# Side chains at the interface of a minibinder and cobalt-precorrin 5A hydrolase

Target, cobalt-precorrin 5A hydrolase from Actinomycetospora (possibly one domain of it): MLVLGVGIEPGTPLAHLADAVDALGLDGFAVVATIDIRAGEPAVAALAGDRLLRVYPAAVLDTVDVPHPSPVVRRLTGTGSVAEAAAILAAREVGEGVLVTPKQRGRGVTVAVAR

Starting minibinder, 94 residues: NEELVRRYEEAGGDPRAKAREIAQMPYPEFHAKLTRDLVERFRLYQEARRRGAPPAEVRRLTRAVDSVDKVIAIWSEIMREPFAAAGTSLPASQ

Computed backbone of the complex, before any changes:
């Protein structure tokens, strides 16, 4: 079971998020995970659809060791990683909690995959 | 953008000025409506892709998704513009 972790700038179009996800070449994913302050982003809601959407506060995300932490993301969110940390946390609940694809940058969006 | 004007049956003019006028509406209701539209249109697009719908139908659904997606993007720029003058906005992307 694959988990998609998403970090997104407010107002990023669905087209940009969908492009980033398509580039991952996934067969499918069951869970979308992100930071709680982005749960209302239209692009996130649309991508998630009927999938389980898991959200986490910055303090919880910051507890997760990730391979590519970002000082910029830390200043904006309070955690060094949203996409990777959220993917890992949600994957711990439904699987192994192992990062499969490290963060990949899109336009206003970052995506990562865990299981 | 001209698609935004056509979408709300507003001819010509400054799309940013029009978006600011719309911002005087109850923002949570308008945002929720746009989000619901986007979600439903994307769902229809994905369903059509899964069943192998004719290319013309897929293109029509793609344009329907794109039209709402663009309205949301313009709206988000307009709402950020006033706050950029008052503070800091940095990309949160990784």
């Amino acid at each position: 079971m694959l988990v998609l972790g998403v970090g997104i700038e407010p107002g990023t179009p669905l087209a940009h998020l969908a492009d980033a996800v398509d580039a991952l070449g996934l067969d499918g994913f069951a869970v979308v995970a992100t930071i709680d302050i982005r749960a209302g982003e239209p692009a996130v809601a649309a991508l998630a659809g009927d999938r389980l959407l898991r959200v986490y506060p910055a303090a919880v995300l910051d507890t997760v060791d990730v391979p590519h932490p970002s000082p910029v993301v830390r200043r904006l969110t309070g955690t060094g990683s949203v996409a990777e940390a959220a993917a890992i946390l949600a994957a711990r609940e439904v699987g192994e909690g192992v990062l499969v694809t490290p963060k990949q940058r899109g336009r206003g969006v970052t995506v990562a995959v865990a299981r | 953008n001209e698609e935004l004007v056509r979408r709300y049956e507003e001819a010509g003019g400054d799309p940013r000025a029009k978006a600011r006028e719309i911002a005087q509406m109850p923002y949570p209701e308008f945002h929720a409506k746009l989000t619901r539209d986007l979600v439903e249109r994307f769902r229809l697009y994905q369903e059509a892709r899964r069943r192998g719908a004719p290319p013309a139908e897929v293109r029509r659904l793609t344009r329907a998704v794109d039209s709402v997606d663009k309205v949301i993007a313009i709206w988000s720029e307009i709402m950020r513009e006033p706050f950029a003058a008052a503070g800091t906005s940095l990309p949160a992307s990784q």

The site on the target was a mostly nonpolar patch, formed by Pro13, Leu14 and Ala15 together with a helix carrying Pro42, Ala45, Ala46 and Leu47. The binder covered it with His31, Thr35, Leu38, Val39 and Phe42 from helix 3, and Asp69 and Ile72 from helix 4. All structures and binding outcomes here are predictions, with no affinity measurements behind them.

## The central patch and the binder's tail

The first mutant combined T35L, I72W and L90R, and its predicted binding was far weaker than the start's. Binder Thr35 and Ile72 had both rested against target Pro42, while Leu90, in the C-terminal tail, had reached target Leu76. The mutant could not be placed reliably on the target. Crowding around Pro42 is plausible, but cannot be separated from the tail change.

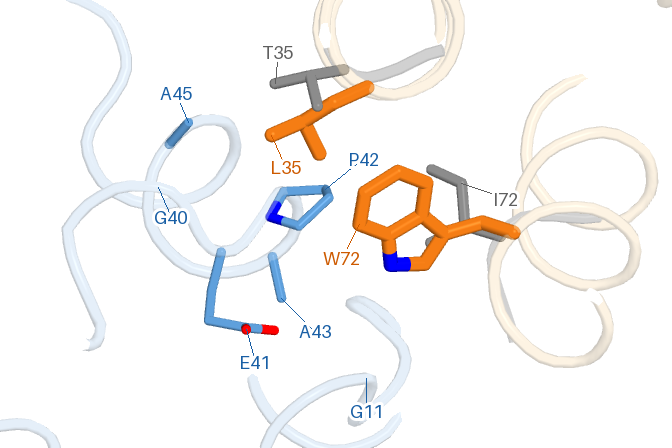
T35L and I72W laid onto the starting pose near target Pro42, with old side chains gray, new ones orange and target residues blue. Each close-up shows one of several predicted models, with close polar atoms joined by dashes; only those that persist from model to model count as bonds in the text.

P91R, in the tail, left computed binding about the same. The binder shifted, but neither proline nor arginine held a lasting contact with the target, and the start remained the running best.

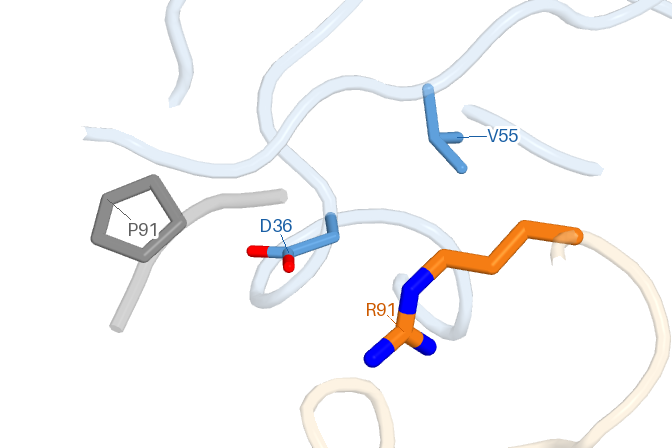
P91R near target Asp36 and Val55, with the old binder laid onto the new pose.

Together, F42Y, D69R and A92I were heavily disfavored by the calculation. Binder Phe42 had lain against target Leu14, Ala46 and Leu47, and binder Asp69 had hydrogen-bonded to the backbone of target Leu14 and Ala15. Ala92 in the tail had no regular partner. A carboxylate suits the exposed backbone NH groups at the start of a helix, and arginine cannot accept those bonds. That loss, or a tyrosine hydroxyl in nonpolar surroundings, may explain why no dependable complex emerged.

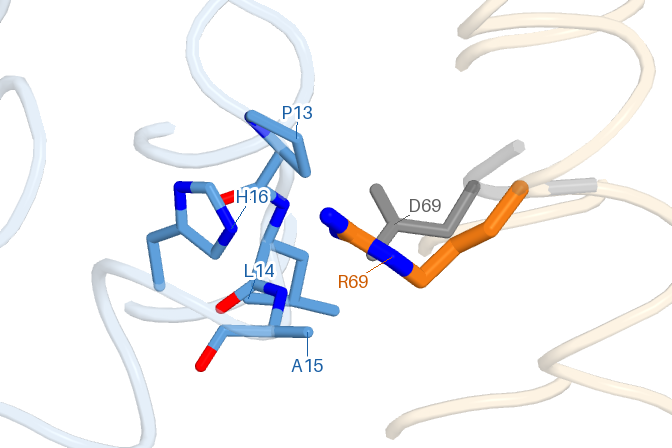
D69R laid onto the earlier pose beside target Pro13, Leu14, Ala15 and His16.

With P91Y, predicted affinity hardly moved. As with arginine, the binder repositioned without the new side chain settling on the target, suggesting that this tail position contributed little. Proline stayed.

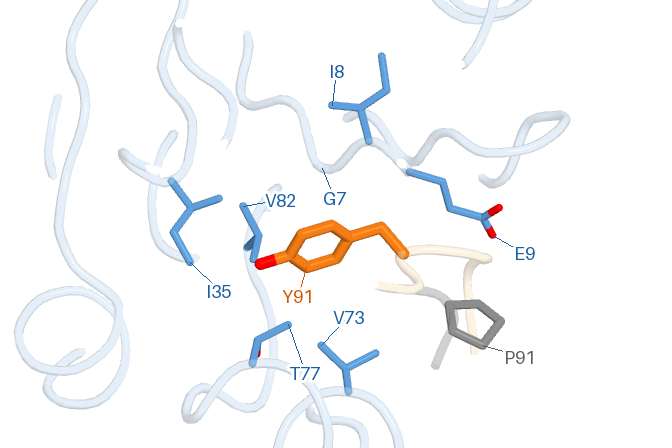
P91Y near target Ile8, Ile35 and Val73, with the old binder superimposed on the new pose.

## Helix 4 and the surface from target Ala15 to Pro42

T62R raised computed binding. Binder Thr62 had made no consistent contact, whereas the longer arginine just reached target Ala15, and binder Ala73 also came against target Pro13. Positive charge near the target's acidic Asp19 may have helped, although this model showed no salt bridge. The mutant became the running best.

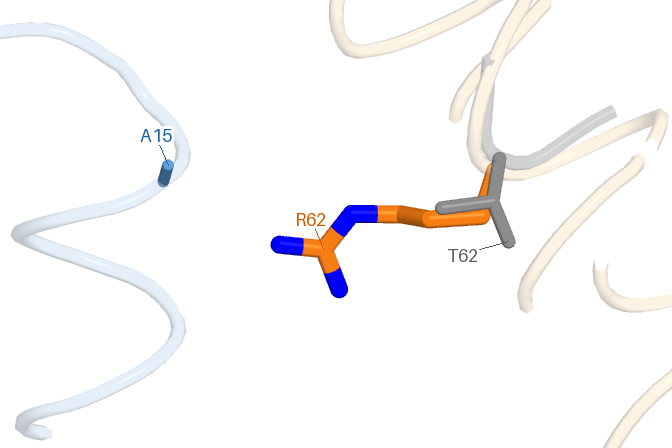
T62R beside target Ala15.

Adding H31Q, D69W and I72Y made predicted binding much weaker and left the binder's position uncertain. Binder His31 and Ile72 had both touched target Pro42, and tryptophan could not reproduce the backbone hydrogen bonds of binder Asp69. Lost bonds and added aromatic bulk were both possible causes.

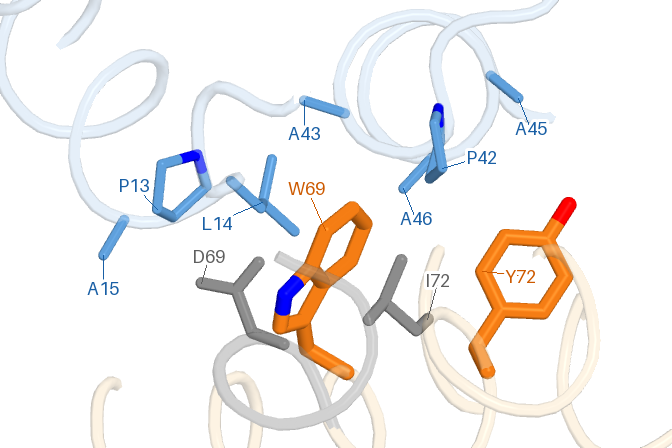
D69W and I72Y with target Pro13, Leu14, Ala15 and Pro42.

The mutant carrying R49Q, D69I and A73L came out far behind in the prediction. In the running best, binder Arg49 grazed target Asp22, and binder Asp69 and Ala73 sat against target Pro13. No convincing bound arrangement remained, perhaps because isoleucine has no side-chain acceptor or because leucine needed more room than alanine.

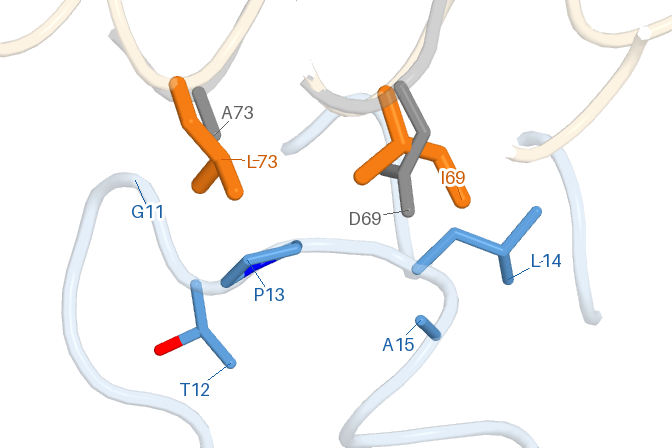
D69I and A73L placed on the earlier pose around target Thr12, Pro13 and Leu14.

For T35L, L38M and D69V, predicted affinity was much lower. The changes altered the binder's contact with target Pro42 at position 35, replaced the leucine spanning target Leu14, Pro42 and Ala46, and again removed the carboxylate. With no trustworthy complex to inspect, the loss could not be assigned to any one of them.

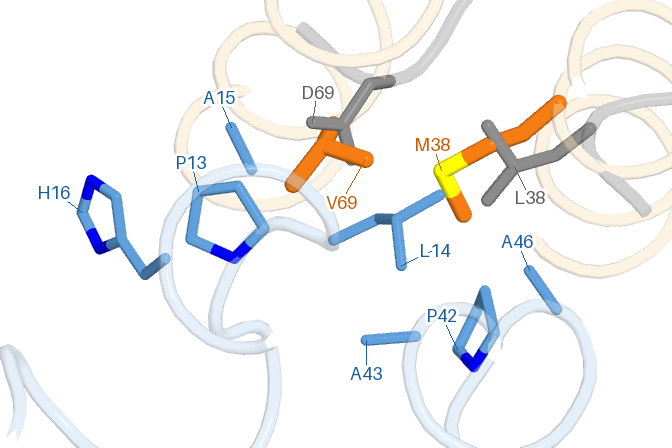
L38M and D69V overlaid on the earlier pose near target Leu14, Ala15, Pro42 and Ala46.

D66E came out level with the running best in the prediction. Glutamate kept the charge and added enough length to brush target Ala15. As the binder shifted, its Arg62 formed a salt bridge with target Asp19, while its His31 and Ala73 left target Pro42 and Pro13, respectively. Gains and losses may have cancelled, and this mutant was not kept.

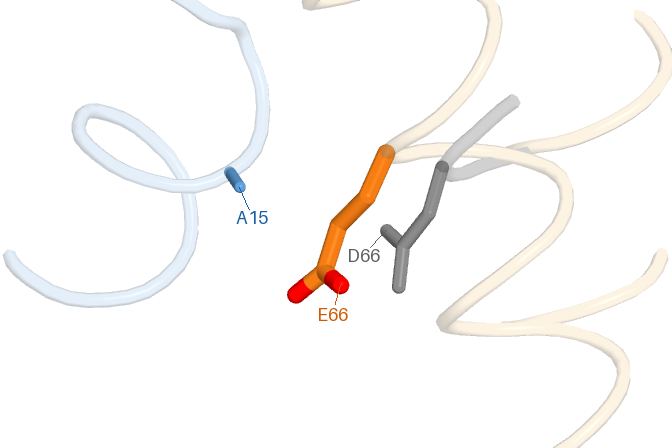
D66E next to target Ala15.

## Positions around the contact face

Computed binding went down with R41L, in helix 3. Neither side chain engaged the target steadily. The binder moved, gaining the same salt bridge and losing the same packing as with D66E, so those contacts do not explain the poorer result.

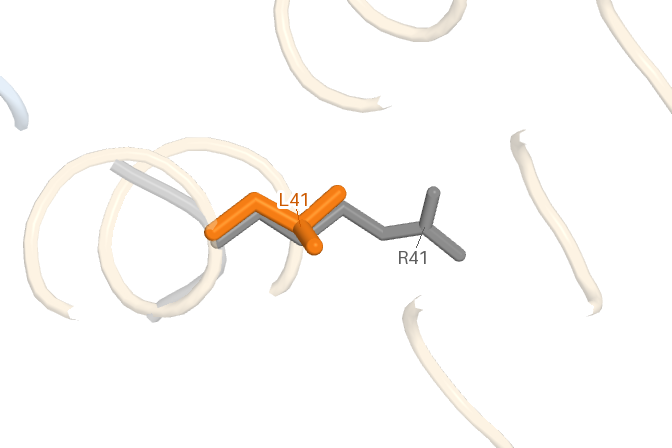
R41L, with no target residue near enough to draw.

F30G, earlier in the same helix, was favored by the calculation and became the running best. Position 30 had no stable target contact before or after. The binder shifted, however: its His31 traded packing against target Pro42 for a hydrogen bond to the backbone of target Gly40, and its Ala73 left target Pro13. Glycine usually destabilizes a helix, but removing the ring may have let this one seat differently.

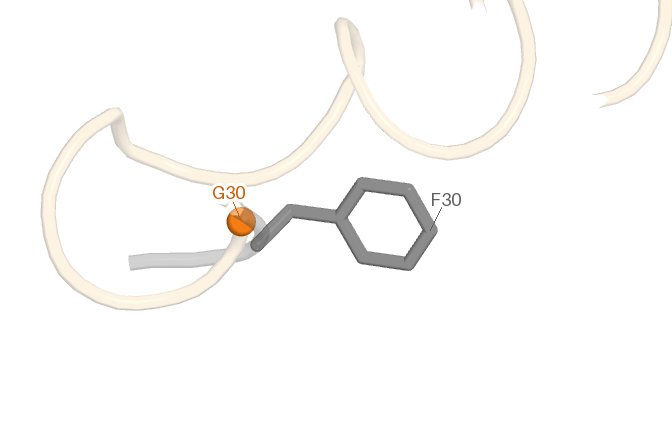
F30G, with no target residue within drawing range.

On that background, K33Q, D66E and L90P gave stronger predicted binding, and all three were carried forward. Binder positions 33 and 90 had no persistent target contact in either design, and position 66 skimmed target Ala15 in both. The new packing appeared elsewhere, with binder Arg62 against target Ala15 and binder Val65 against target Leu14. D66E alone had been neutral on an earlier background, and no single change can take the credit.

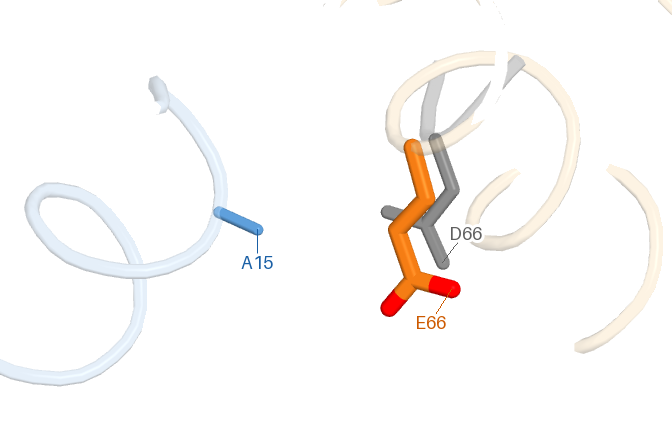
The D66E change of this mutant, beside target Ala15.

## The nonpolar surface around target Leu14 and Ala18

L38V sent computed binding sharply down. Binder Leu38 had bridged target Leu14, Pro42 and Ala46, whereas valine kept Leu14 and Pro42 but no longer reached Ala46. Valine is one carbon smaller and branches close to the backbone, so it probably left a gap in the middle of the interface, and it is also less suited to a helix. Here the loss traced to a single position.

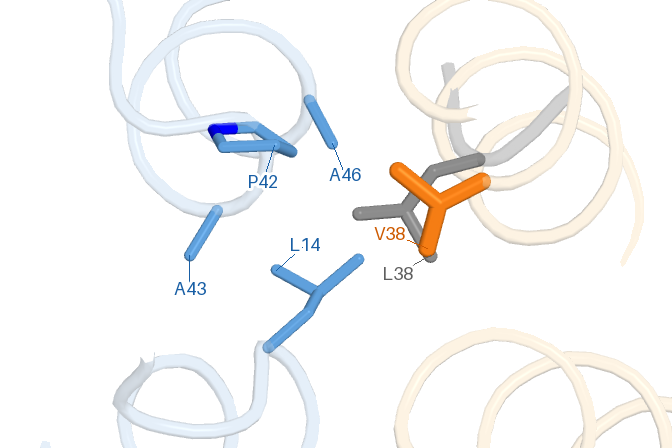
L38V among target Leu14, Pro42, Ala43 and Ala46.

The combination of F42M, V65L and D69G was strongly disfavored by the calculation, which found no reliable placement. Binder Phe42 had by then covered target Ala18 as well as Leu14, Ala46 and Leu47. Methionine lacks that broad, flat face, leucine enlarged the side chain that had met target Leu14 from position 65, and glycine removed the carboxylate. Any of these could have contributed.

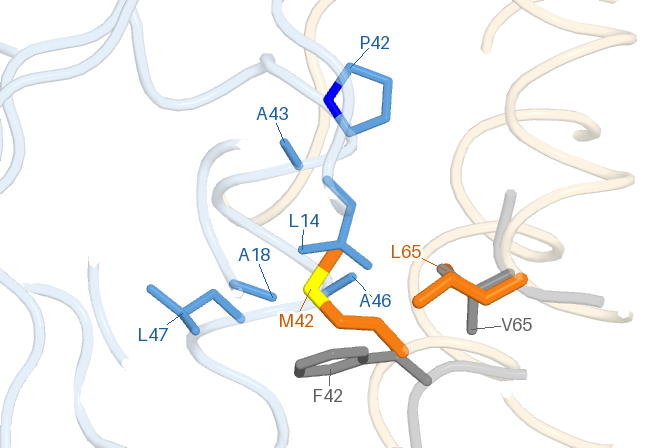
F42M and V65L laid onto the earlier pose near target Leu14, Ala18, Ala46 and Leu47.

Predicted affinity was far lower with T35Y, F42L and V65F. Aromatic rings replaced the small binder residues facing target Pro42 and Leu14, while the existing ring at position 42 was lost. The bound geometry was uncertain, so a mismatch in shape is only an inference.

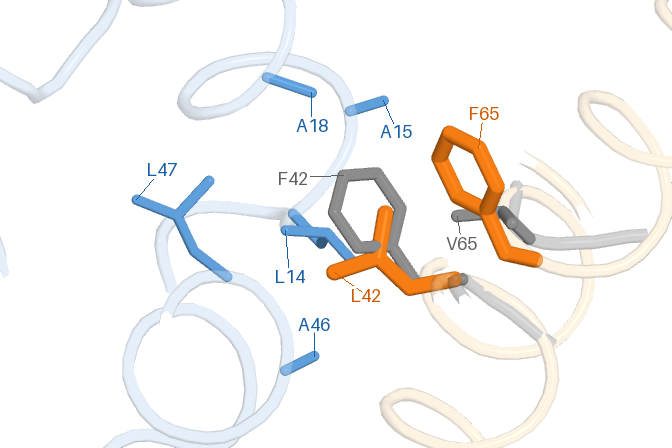
F42L and V65F set on the earlier pose by target Leu14, Ala15, Ala18 and Leu47.

G13D, Q33F and Y45W left predicted binding essentially unchanged. Binder positions 13 and 33 still had no steady partner on the target. The new Trp45 lay against target Ala18, which Tyr45 had not, but binder Phe42 lost Ala18 and binder Arg62 lost its packing against target Ala15. This looked like an exchange of contacts, and the changes were not kept.

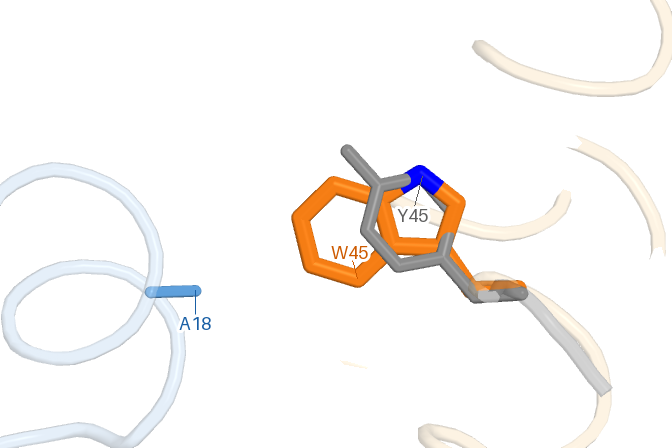
Y45W beside target Ala18.

## The whole interface

The best design overall carried F30G, K33Q, T62R, D66E and L90P. It came out far ahead of the start in the prediction, with a confidently modelled interface.

Its sequence: NEELVRRYEEAGGDPRAKAREIAQMPYPEGHAQLTRDLVERFRLYQEARRRGAPPAEVRRLRRAVESVDKVIAIWSEIMREPFAAAGTSPPASQ

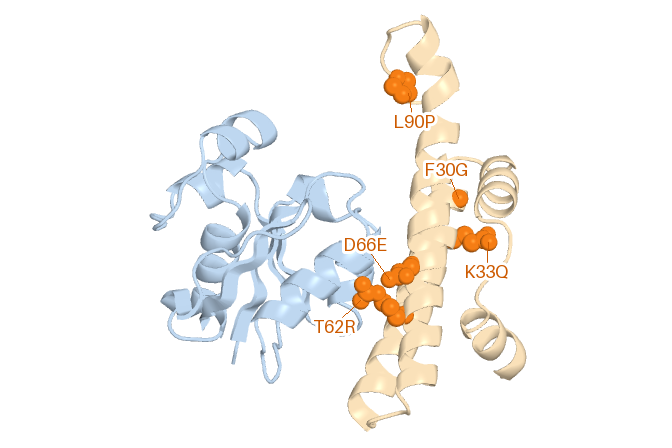
The final complex, with the target pale blue, the binder pale orange and side chains that differ from the start as orange spheres.

The predictions favored a closely fitted nonpolar center, with binder Leu38 and Phe42 over target Leu14 and Ala46. Around them, binder Val39 met target Ala45 and Ala46, binder Thr35 and Ile72 met target Pro42, and binder Val65 met target Leu14. Leucine at 38 had the most direct support, since shortening it to valine was enough for a large predicted loss.

Polar groups bordered that center in the favored design. Binder Asp69 bonded to the backbone of target Leu14 and Ala15, and binder His31 to that of target Gly40. Binder Arg49 and Arg62 formed salt bridges with target Asp22 and Asp19, respectively, although gaining the Asp19 bridge did not always bring an improvement. Away from direct contact, the calculation preferred glycine to phenylalanine at binder position 30 and arginine to leucine at 41, and was indifferent to the changes tried at 91.

Every mutant that replaced binder Asp69 or Phe42, or enlarged Thr35, Val65 or Ile72, was strongly disfavored, though each carried other changes too. The predictions therefore favor keeping the short carboxylate at 69, the phenyl ring at 42 and leucine at 38, placing arginine at 62, and avoiding extra bulk at 35, 65 and 72.